Designing a minibinder against a RelE/ParE family toxin

Our target is a type II toxin-antitoxin system RelE/ParE family toxin from an unclassified Azospirillum.

Target sequence: MKVRWADKALTEAYRIFAYILPDNPTAARAVYDAAFVTANTLVRFPYRYRDRGGGYRRVPVAHYDYCILYGVRQAVDGPYVSIESVRHAARRPQPR

Starting binder: NEEEKKKKELLKKAKEQAKKFKEKGKKPTKEDLEEAKDLLIKLAEIDPKNASKELKEIRKEVLNQ

The two are predicted to dock like this:
Amino acid sequence: MKVRWADKALTEAYRIFAYILPDNPTAARAVYDAAFVTANTLVRFPYRYRDRGGGYRRVPVAHYDYCILYGVRQAVDGPYVSIESVRHAARRPQPR
Amino acid sequence: NEEEKKKKELLKKAKEQAKKFKEKGKKPTKEDLEEAKDLLIKLAEIDPKNASKELKEIRKEVLNQ
């Protein structure tokens, strides 16, 4: 199974890096790298995280306050993980 | 001196790359983004204390709509 990054998600990862870099260069590099490592782990258990609607799922970027939004898409050669967005993790879900 | 000139060259290049990402009708490739990231890392490593100010200027360009 392959991982494909949407252009938007790549740009968001870079913007997060640039956001952190002036204040904490070590963290900026670590978060950026961790996002790619986390995305690559999805090929083993792509359905581990619940479907939040429309086929989108969320995985936390380990040790950081960021998450990846992804889905499992179908291509001619089989399913793949599509990385759709990288975002600052919202606070814990609040009761409504 | 030689190091000061090198810092100024890297800063100028980083600002130019940030402006290119805002160009109409052009999307940066993954390679473009990796090159930009590596350049910013070099700036942060050369002069960590003074680079923070200039890196904040570049951050404004990158995050600006």

Every structure and binding outcome here is predicted by computation, and none is measured.

We begin with the binder mutations K37W+L40I+L55W, and modeling suggests that they greatly loosen binding compared with the starting sequence, our working design for now. The original side chains, in the binder's second and third helices, together cover the target's Y14, F17, L21, P22 and Y32. The variant has no reliable placement, perhaps because two tryptophans crowd that surface.

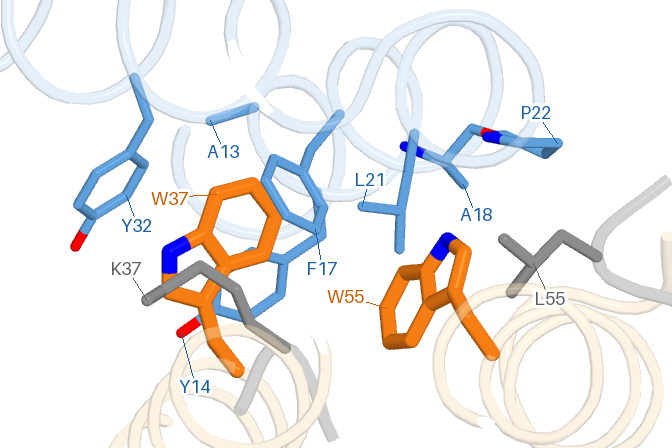
K37W and L55W near the target's Y14, F17, L21 and Y32, with old side chains gray, new ones orange and target residues blue. Dashes in these pictures mark polar contacts in a single prediction; the text counts only contacts that most of the models share.

A note on E34K+V62L: predicted affinity weakens sharply. The binder's E34 hydrogen-bonds to the target's Y32, while V62 rests against its Y14, R15 and A18. Lysine cannot accept that hydrogen bond and leucine needs more room, but with no trustworthy pose we cannot say which matters.

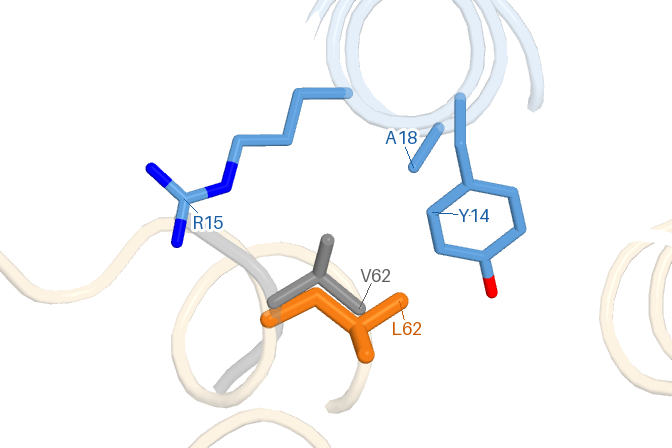
V62L beside the target's Y14, R15 and A18.

Predicted binding after K56Y+V62M is much weaker. Both sites are in the third helix, where K56 lies against the target's P22. The model cannot settle on a complex, and this second enlargement of V62 hints that space there is limited.

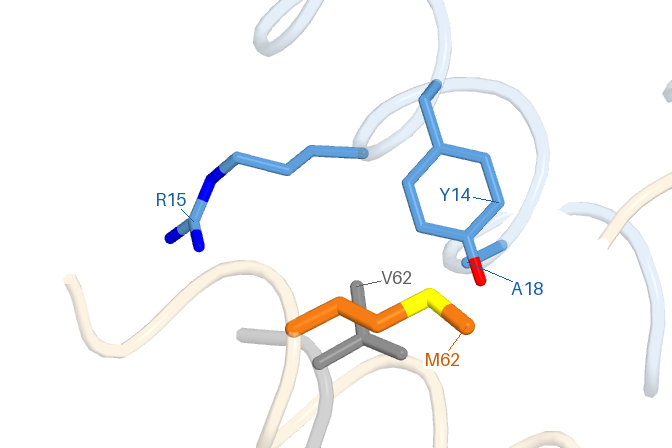
V62M, laid onto the earlier design's pose, with the target's Y14, R15 and A18.

Here's the deal with K30F+K56I: it is expected to bind worse. The two lysines touch the target's L10 and P22. Greasier side chains might seem suited to such nonpolar partners, yet no convincing pose emerges.

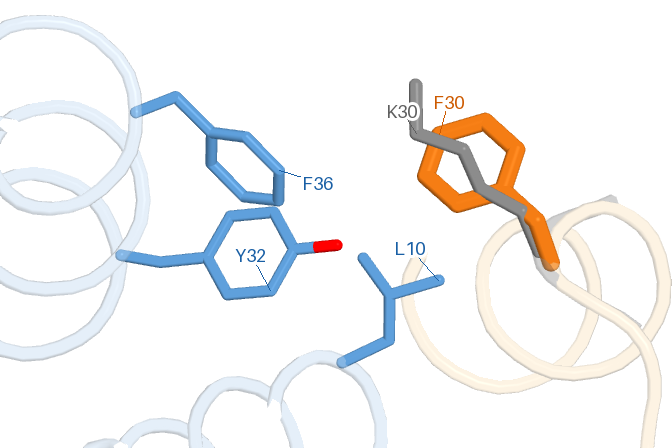
K30F near the target's L10, Y32 and F36.

Given A44M+K56E, the model expects greatly diminished binding. The small A44, in the second helix, sits against the target's P25. Methionine may not fit there, and glutamate at 56 may repel the target's nearby D23, though the pose is too uncertain to check.

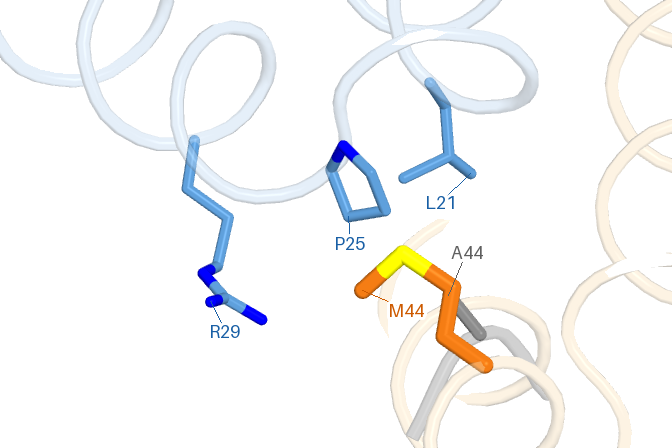
A44M, laid onto the earlier design's pose, with the target's L21, P25 and R29.

The predicted outcome of F21W+S52Y+K56I is a large loss in target engagement. The binder's F21, in the first helix, contacts the target's Y14, and S52 hydrogen-bonds to the backbone of the target's P22. Tyrosine would put its hydroxyl much farther out than serine does, which may be one reason no dependable complex forms.

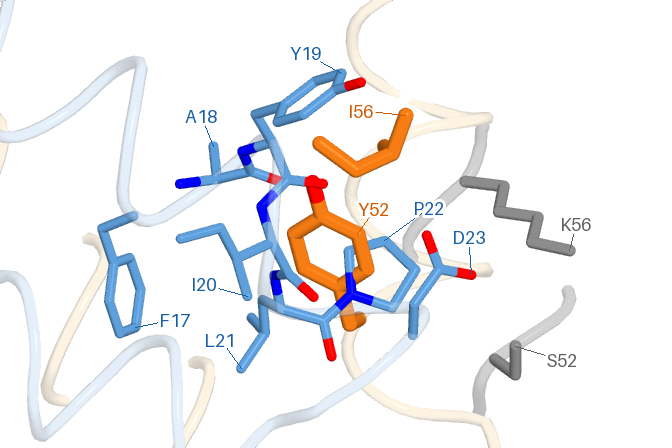
S52Y and K56I, laid onto the earlier design's pose, near the target's L21, P22 and D23.

Modeling suggests that L33M+I41H loosens binding considerably. In the second helix, L33 meets the target's L10 and Y14, and I41 meets its F17 and R29. The docking becomes uncertain, possibly because flexible methionine and polar histidine replace two branched, hydrophobic side chains.

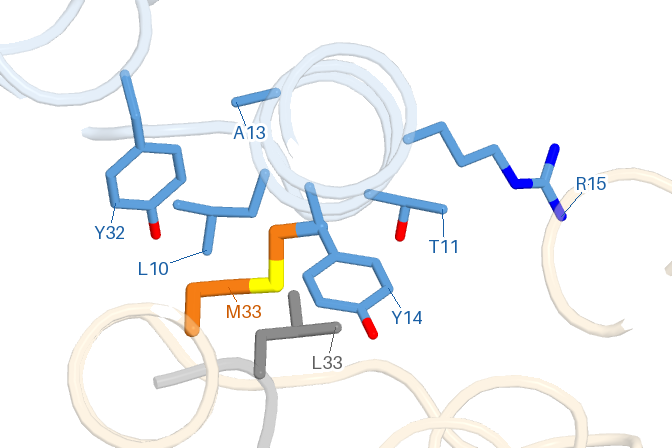
L33M among the target's L10, Y14 and Y32.

As for A36F+K56W+R59L, predicted affinity drops steeply. The binder's A36 lies against the target's Y14. Its R59 reaches across the target's A18, Y19 and P22, hydrogen-bonding to the Y19 backbone and forming a salt bridge with D23. Leucine can make neither polar interaction, and the variant finds no clear pose.

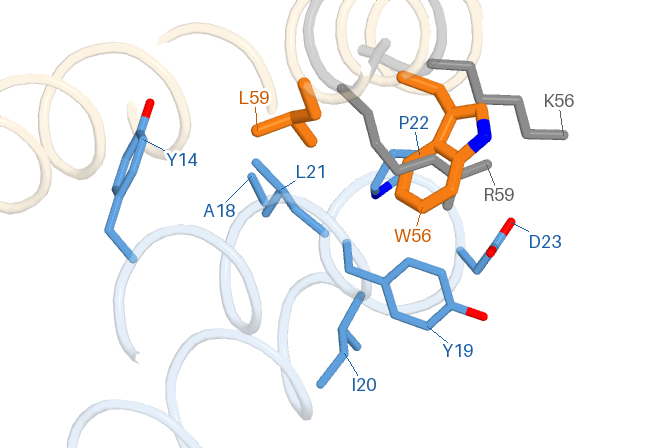
R59L and K56W, laid onto the earlier design's pose, near the target's Y19, P22 and D23.

Computed binding after K37M+S52W is weaker. The binder's K37 runs along the target's Y14, F17 and Y32. Methionine keeps a similar chain but drops the charge, while tryptophan removes the serine hydroxyl that bonds to the target's backbone. The unresolved pose leaves the cause open.

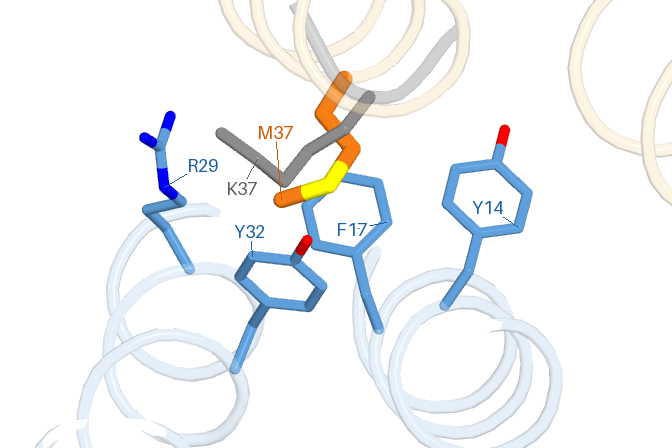
K37M with the target's Y14, F17, R29 and Y32.

The story with A36F+I41Y is that it is predicted to bind far worse. Both mutations put rings on the second helix, at sites facing the target's own rings, Y14 and F17. No credible complex results, so I suspect crowding outweighs any aromatic stacking.

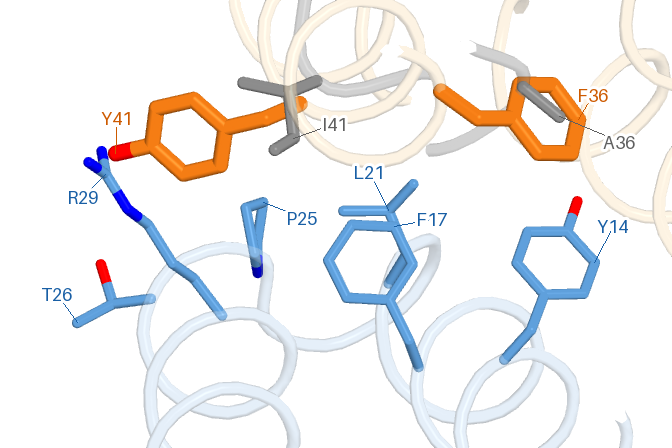
I41Y and A36F near the target's Y14, F17, P25 and R29.

Given P28M+E34D, the model expects greatly improved binding. The binder's loop residue P28 has no lasting target contact, and methionine only grazes the target's L10. The shorter D34 keeps the hydrogen bond to the target's Y32 but no longer leans on it.

Elsewhere, the binder's F21 gains the target's T11 and R15, K30 moves from the target's L10 to its F36, and L40 leaves the target's Y14. Removing proline or shortening the acid may let the binder seat differently. We cannot separate the two, and both enter the working design.

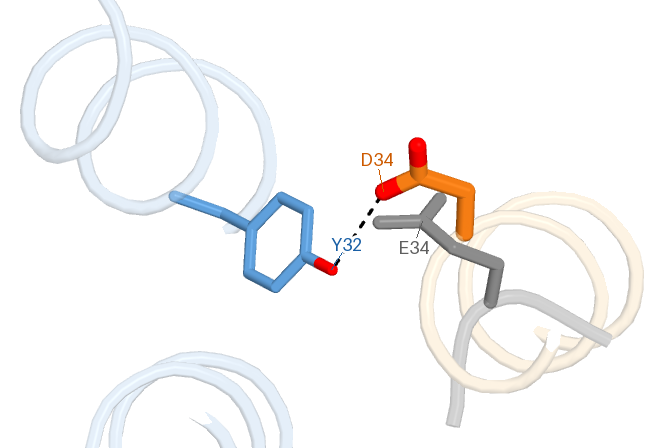
E34D beside the target's Y32.

For L33E+V62A, the computed outcome is a heavy loss of engagement. Glutamate puts a charge where leucine meets the target's L10 and Y14, and alanine offers less surface to its Y14 and A18. Either could explain why the model no longer places the binder reliably.

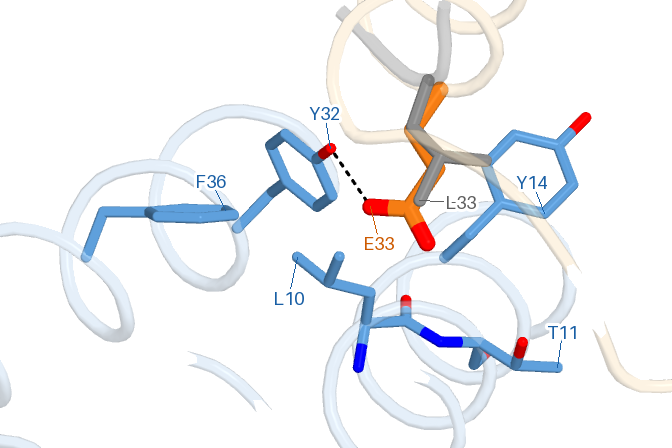
L33E among the target's L10, Y14, Y32 and F36.

The modeled complex suggests that L40S+K56R+L63Y loosens binding markedly. Serine at 40 keeps the target's F17 but loses its L21. R56 still touches the target's P22, and Y63 still touches its R15 and Y19. A hydroxyl may be unwelcome in the hydrophobic patch at 40, but so small a contact change explains little of the drop.

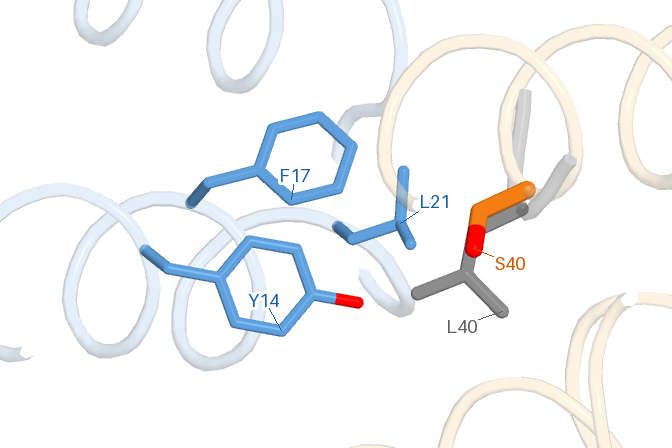
L40S with the target's Y14, F17 and L21.

A note on E3K+L40A: predicted affinity improves. Position 3, in the first helix, stays clear of the target, and alanine at 40 retains both the target's F17 and L21. The binder's K37 gains a salt bridge with the target's D33, I41 reaches the target's P25, and I58 reaches its L21. A smaller, still nonpolar residue may let the helices settle closer, although E3K could contribute too. Both join the working design.

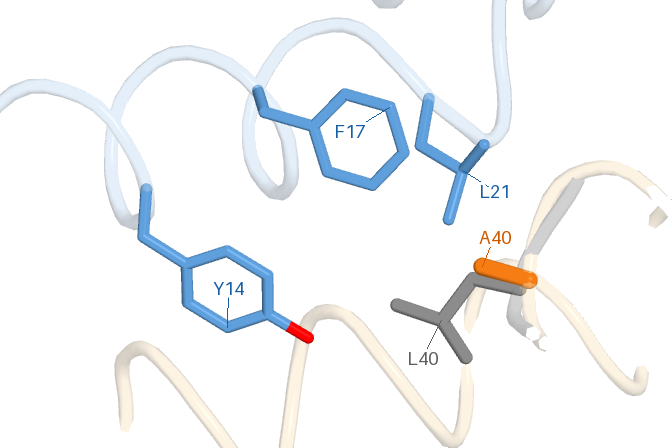
L40A with the target's Y14, F17 and L21.

Predicted binding after K6E+A36G+K37R is stronger. Position 6 makes no steady contact before or after. Glycine at 36 trades alanine's contact with the target's Y14 for a backbone hydrogen bond to it, plausibly because the methyl is out of the way. Arginine keeps lysine's contacts with the target's F17 and Y32 and its bridge to D33, while the binder's L33 gains the target's Y32. No single mutation can claim the gain, and we carry all three forward.

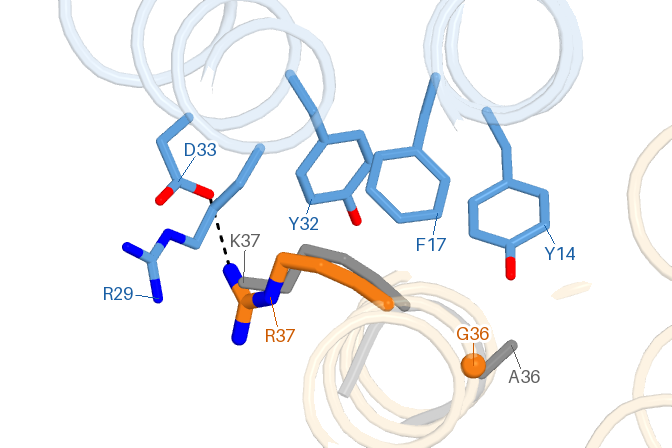
K37R and A36G near the target's Y14, F17, Y32 and D33.

So here's the deal with L33I+R37K+L63F: it is expected to bind much worse. Isoleucine keeps leucine's partners, but K37 loses the bridge to the target's D33. F63 shifts from the target's Y19 toward Y14 and A18, dropping the backbone hydrogen bond to R15.

Despite some new contacts, the binder's K27 loses its salt bridge with the target's D7, and G36 loses its hydrogen bond. Lysine at 37 reached D33 in an earlier design, so a broader shift in seating seems likely.

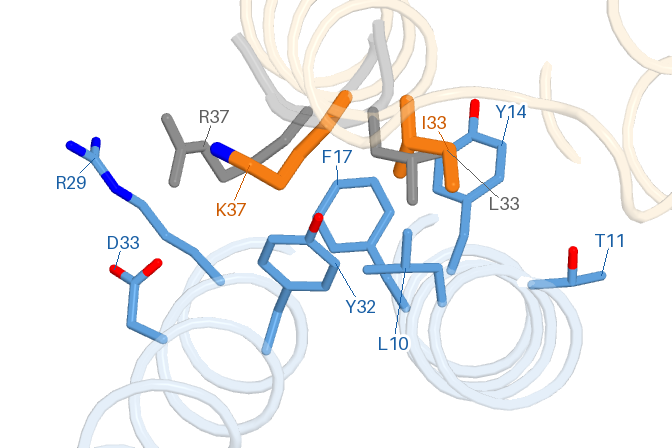
R37K and L33I near the target's L10, Y14, Y32 and D33.

Given K27M+R59Y, the model expects severely diminished binding. Methionine in the binder's loop lets go of the target's D7. Tyrosine at 59 lies against the target's Y14, A18 and L21, giving up the Y19 hydrogen bond and the D23 bridge, and the binder's G36 bond goes too. New nonpolar contacts apparently cannot replace these charged anchors.

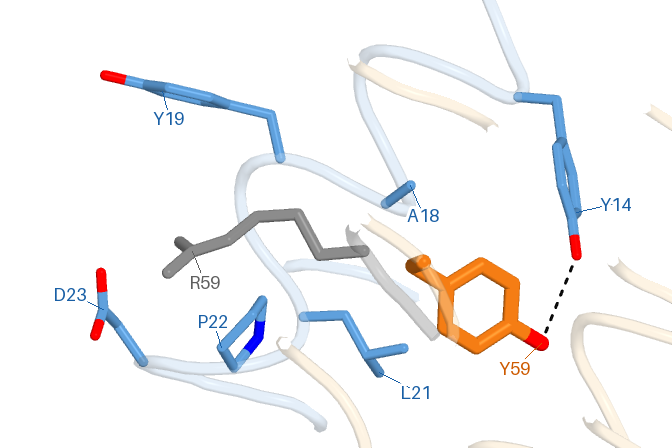
R59Y with the target's Y14, A18, Y19 and D23.

The predicted outcome of A40G+R59L is a major loss of engagement. Glycine leaves the target's F17 and only skims its L21, while leucine at 59 retains just the target's A18. The binder's K56 takes over the bridge to the target's D23, but the K27 bridge and G36 bond disappear. Position 40 may need its methyl, though losing the arginine could account for the drop.

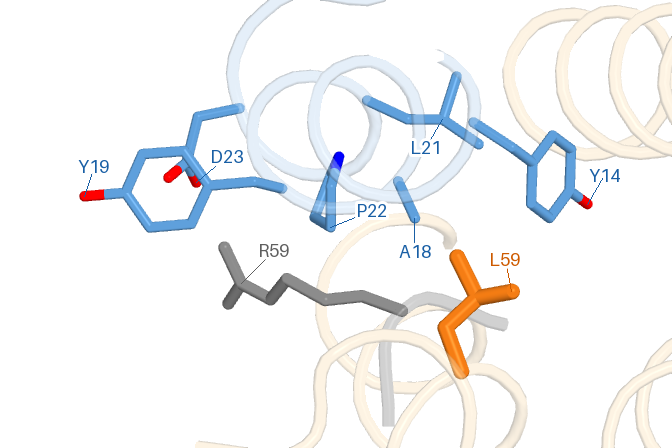
R59L with the target's A18, Y19, P22 and D23.

The modeled complex suggests that M28L+L55A+L63I loosens binding substantially. Leucine at 28 still just brushes the target's L10, and alanine at 55 still meets its L21 and P22, presumably with less surface. Isoleucine at 63 loses the target's Y19 and the backbone bond to R15. The binder's K27 bridge also breaks, hinting that the disturbance spreads across the interface.

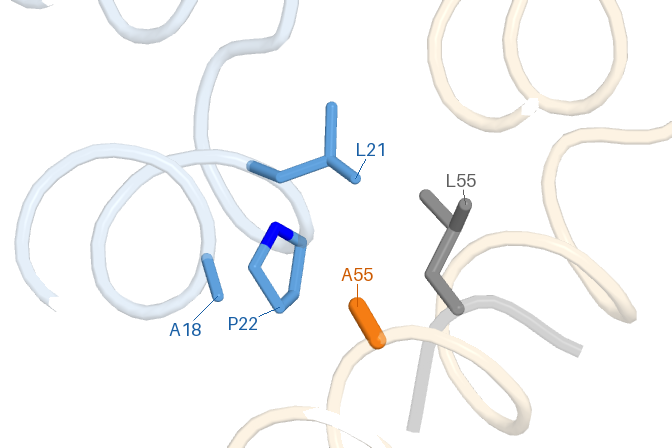
L55A, with the old binder laid onto the new pose, near the target's A18, L21 and P22.

Our best design therefore carries E3K+K6E+P28M+E34D+A36G+K37R+L40A. It has a confidently modeled interface and is predicted to bind far better than the start.

Final binder: NEKEKEKKELLKKAKEQAKKFKEKGKKMTKEDLDEGRDLAIKLAEIDPKNASKELKEIRKEVLNQ

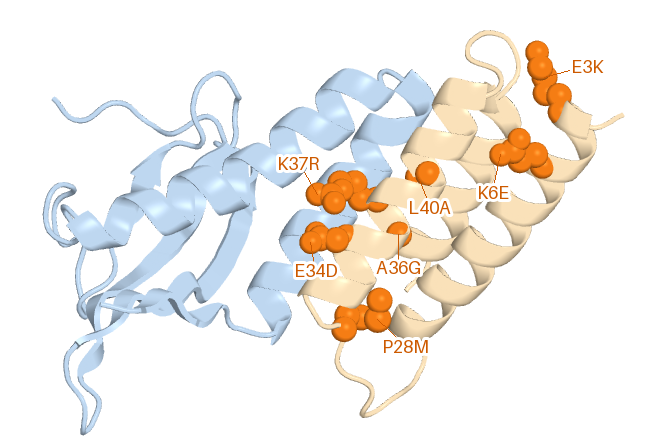
The whole final complex, with the target pale blue, the binder pale orange and side chains that differ from the start as orange spheres.

So what does this target want? Mutations always come in groups here, so these preferences are inferences. The predictions favor small residues where the second helix crosses the target's Y14, F17 and L21: glycine at 36 and alanine at 40. Around these, they favor keeping the binder's F21, L33, I41, A44, L55, V62 and L63 as a fitted hydrophobic surface, with lysine at 56 against the target's P22.

They also favor positive side chains facing the target's aspartates: K27 for D7, R37 for D33, and R59 for D23, with R59 also bonding to the backbone of the target's Y19. Aspartate at 34 supplies a hydrogen bond to the target's Y32, in company with methionine at loop position 28.

The predictions argue against adding bulky rings along the contact face, placing polar residues at 33, 40 or 41, resizing V62, or trading the charged anchors for hydrophobic side chains. What they favor is a close fit held in place by well-positioned charges.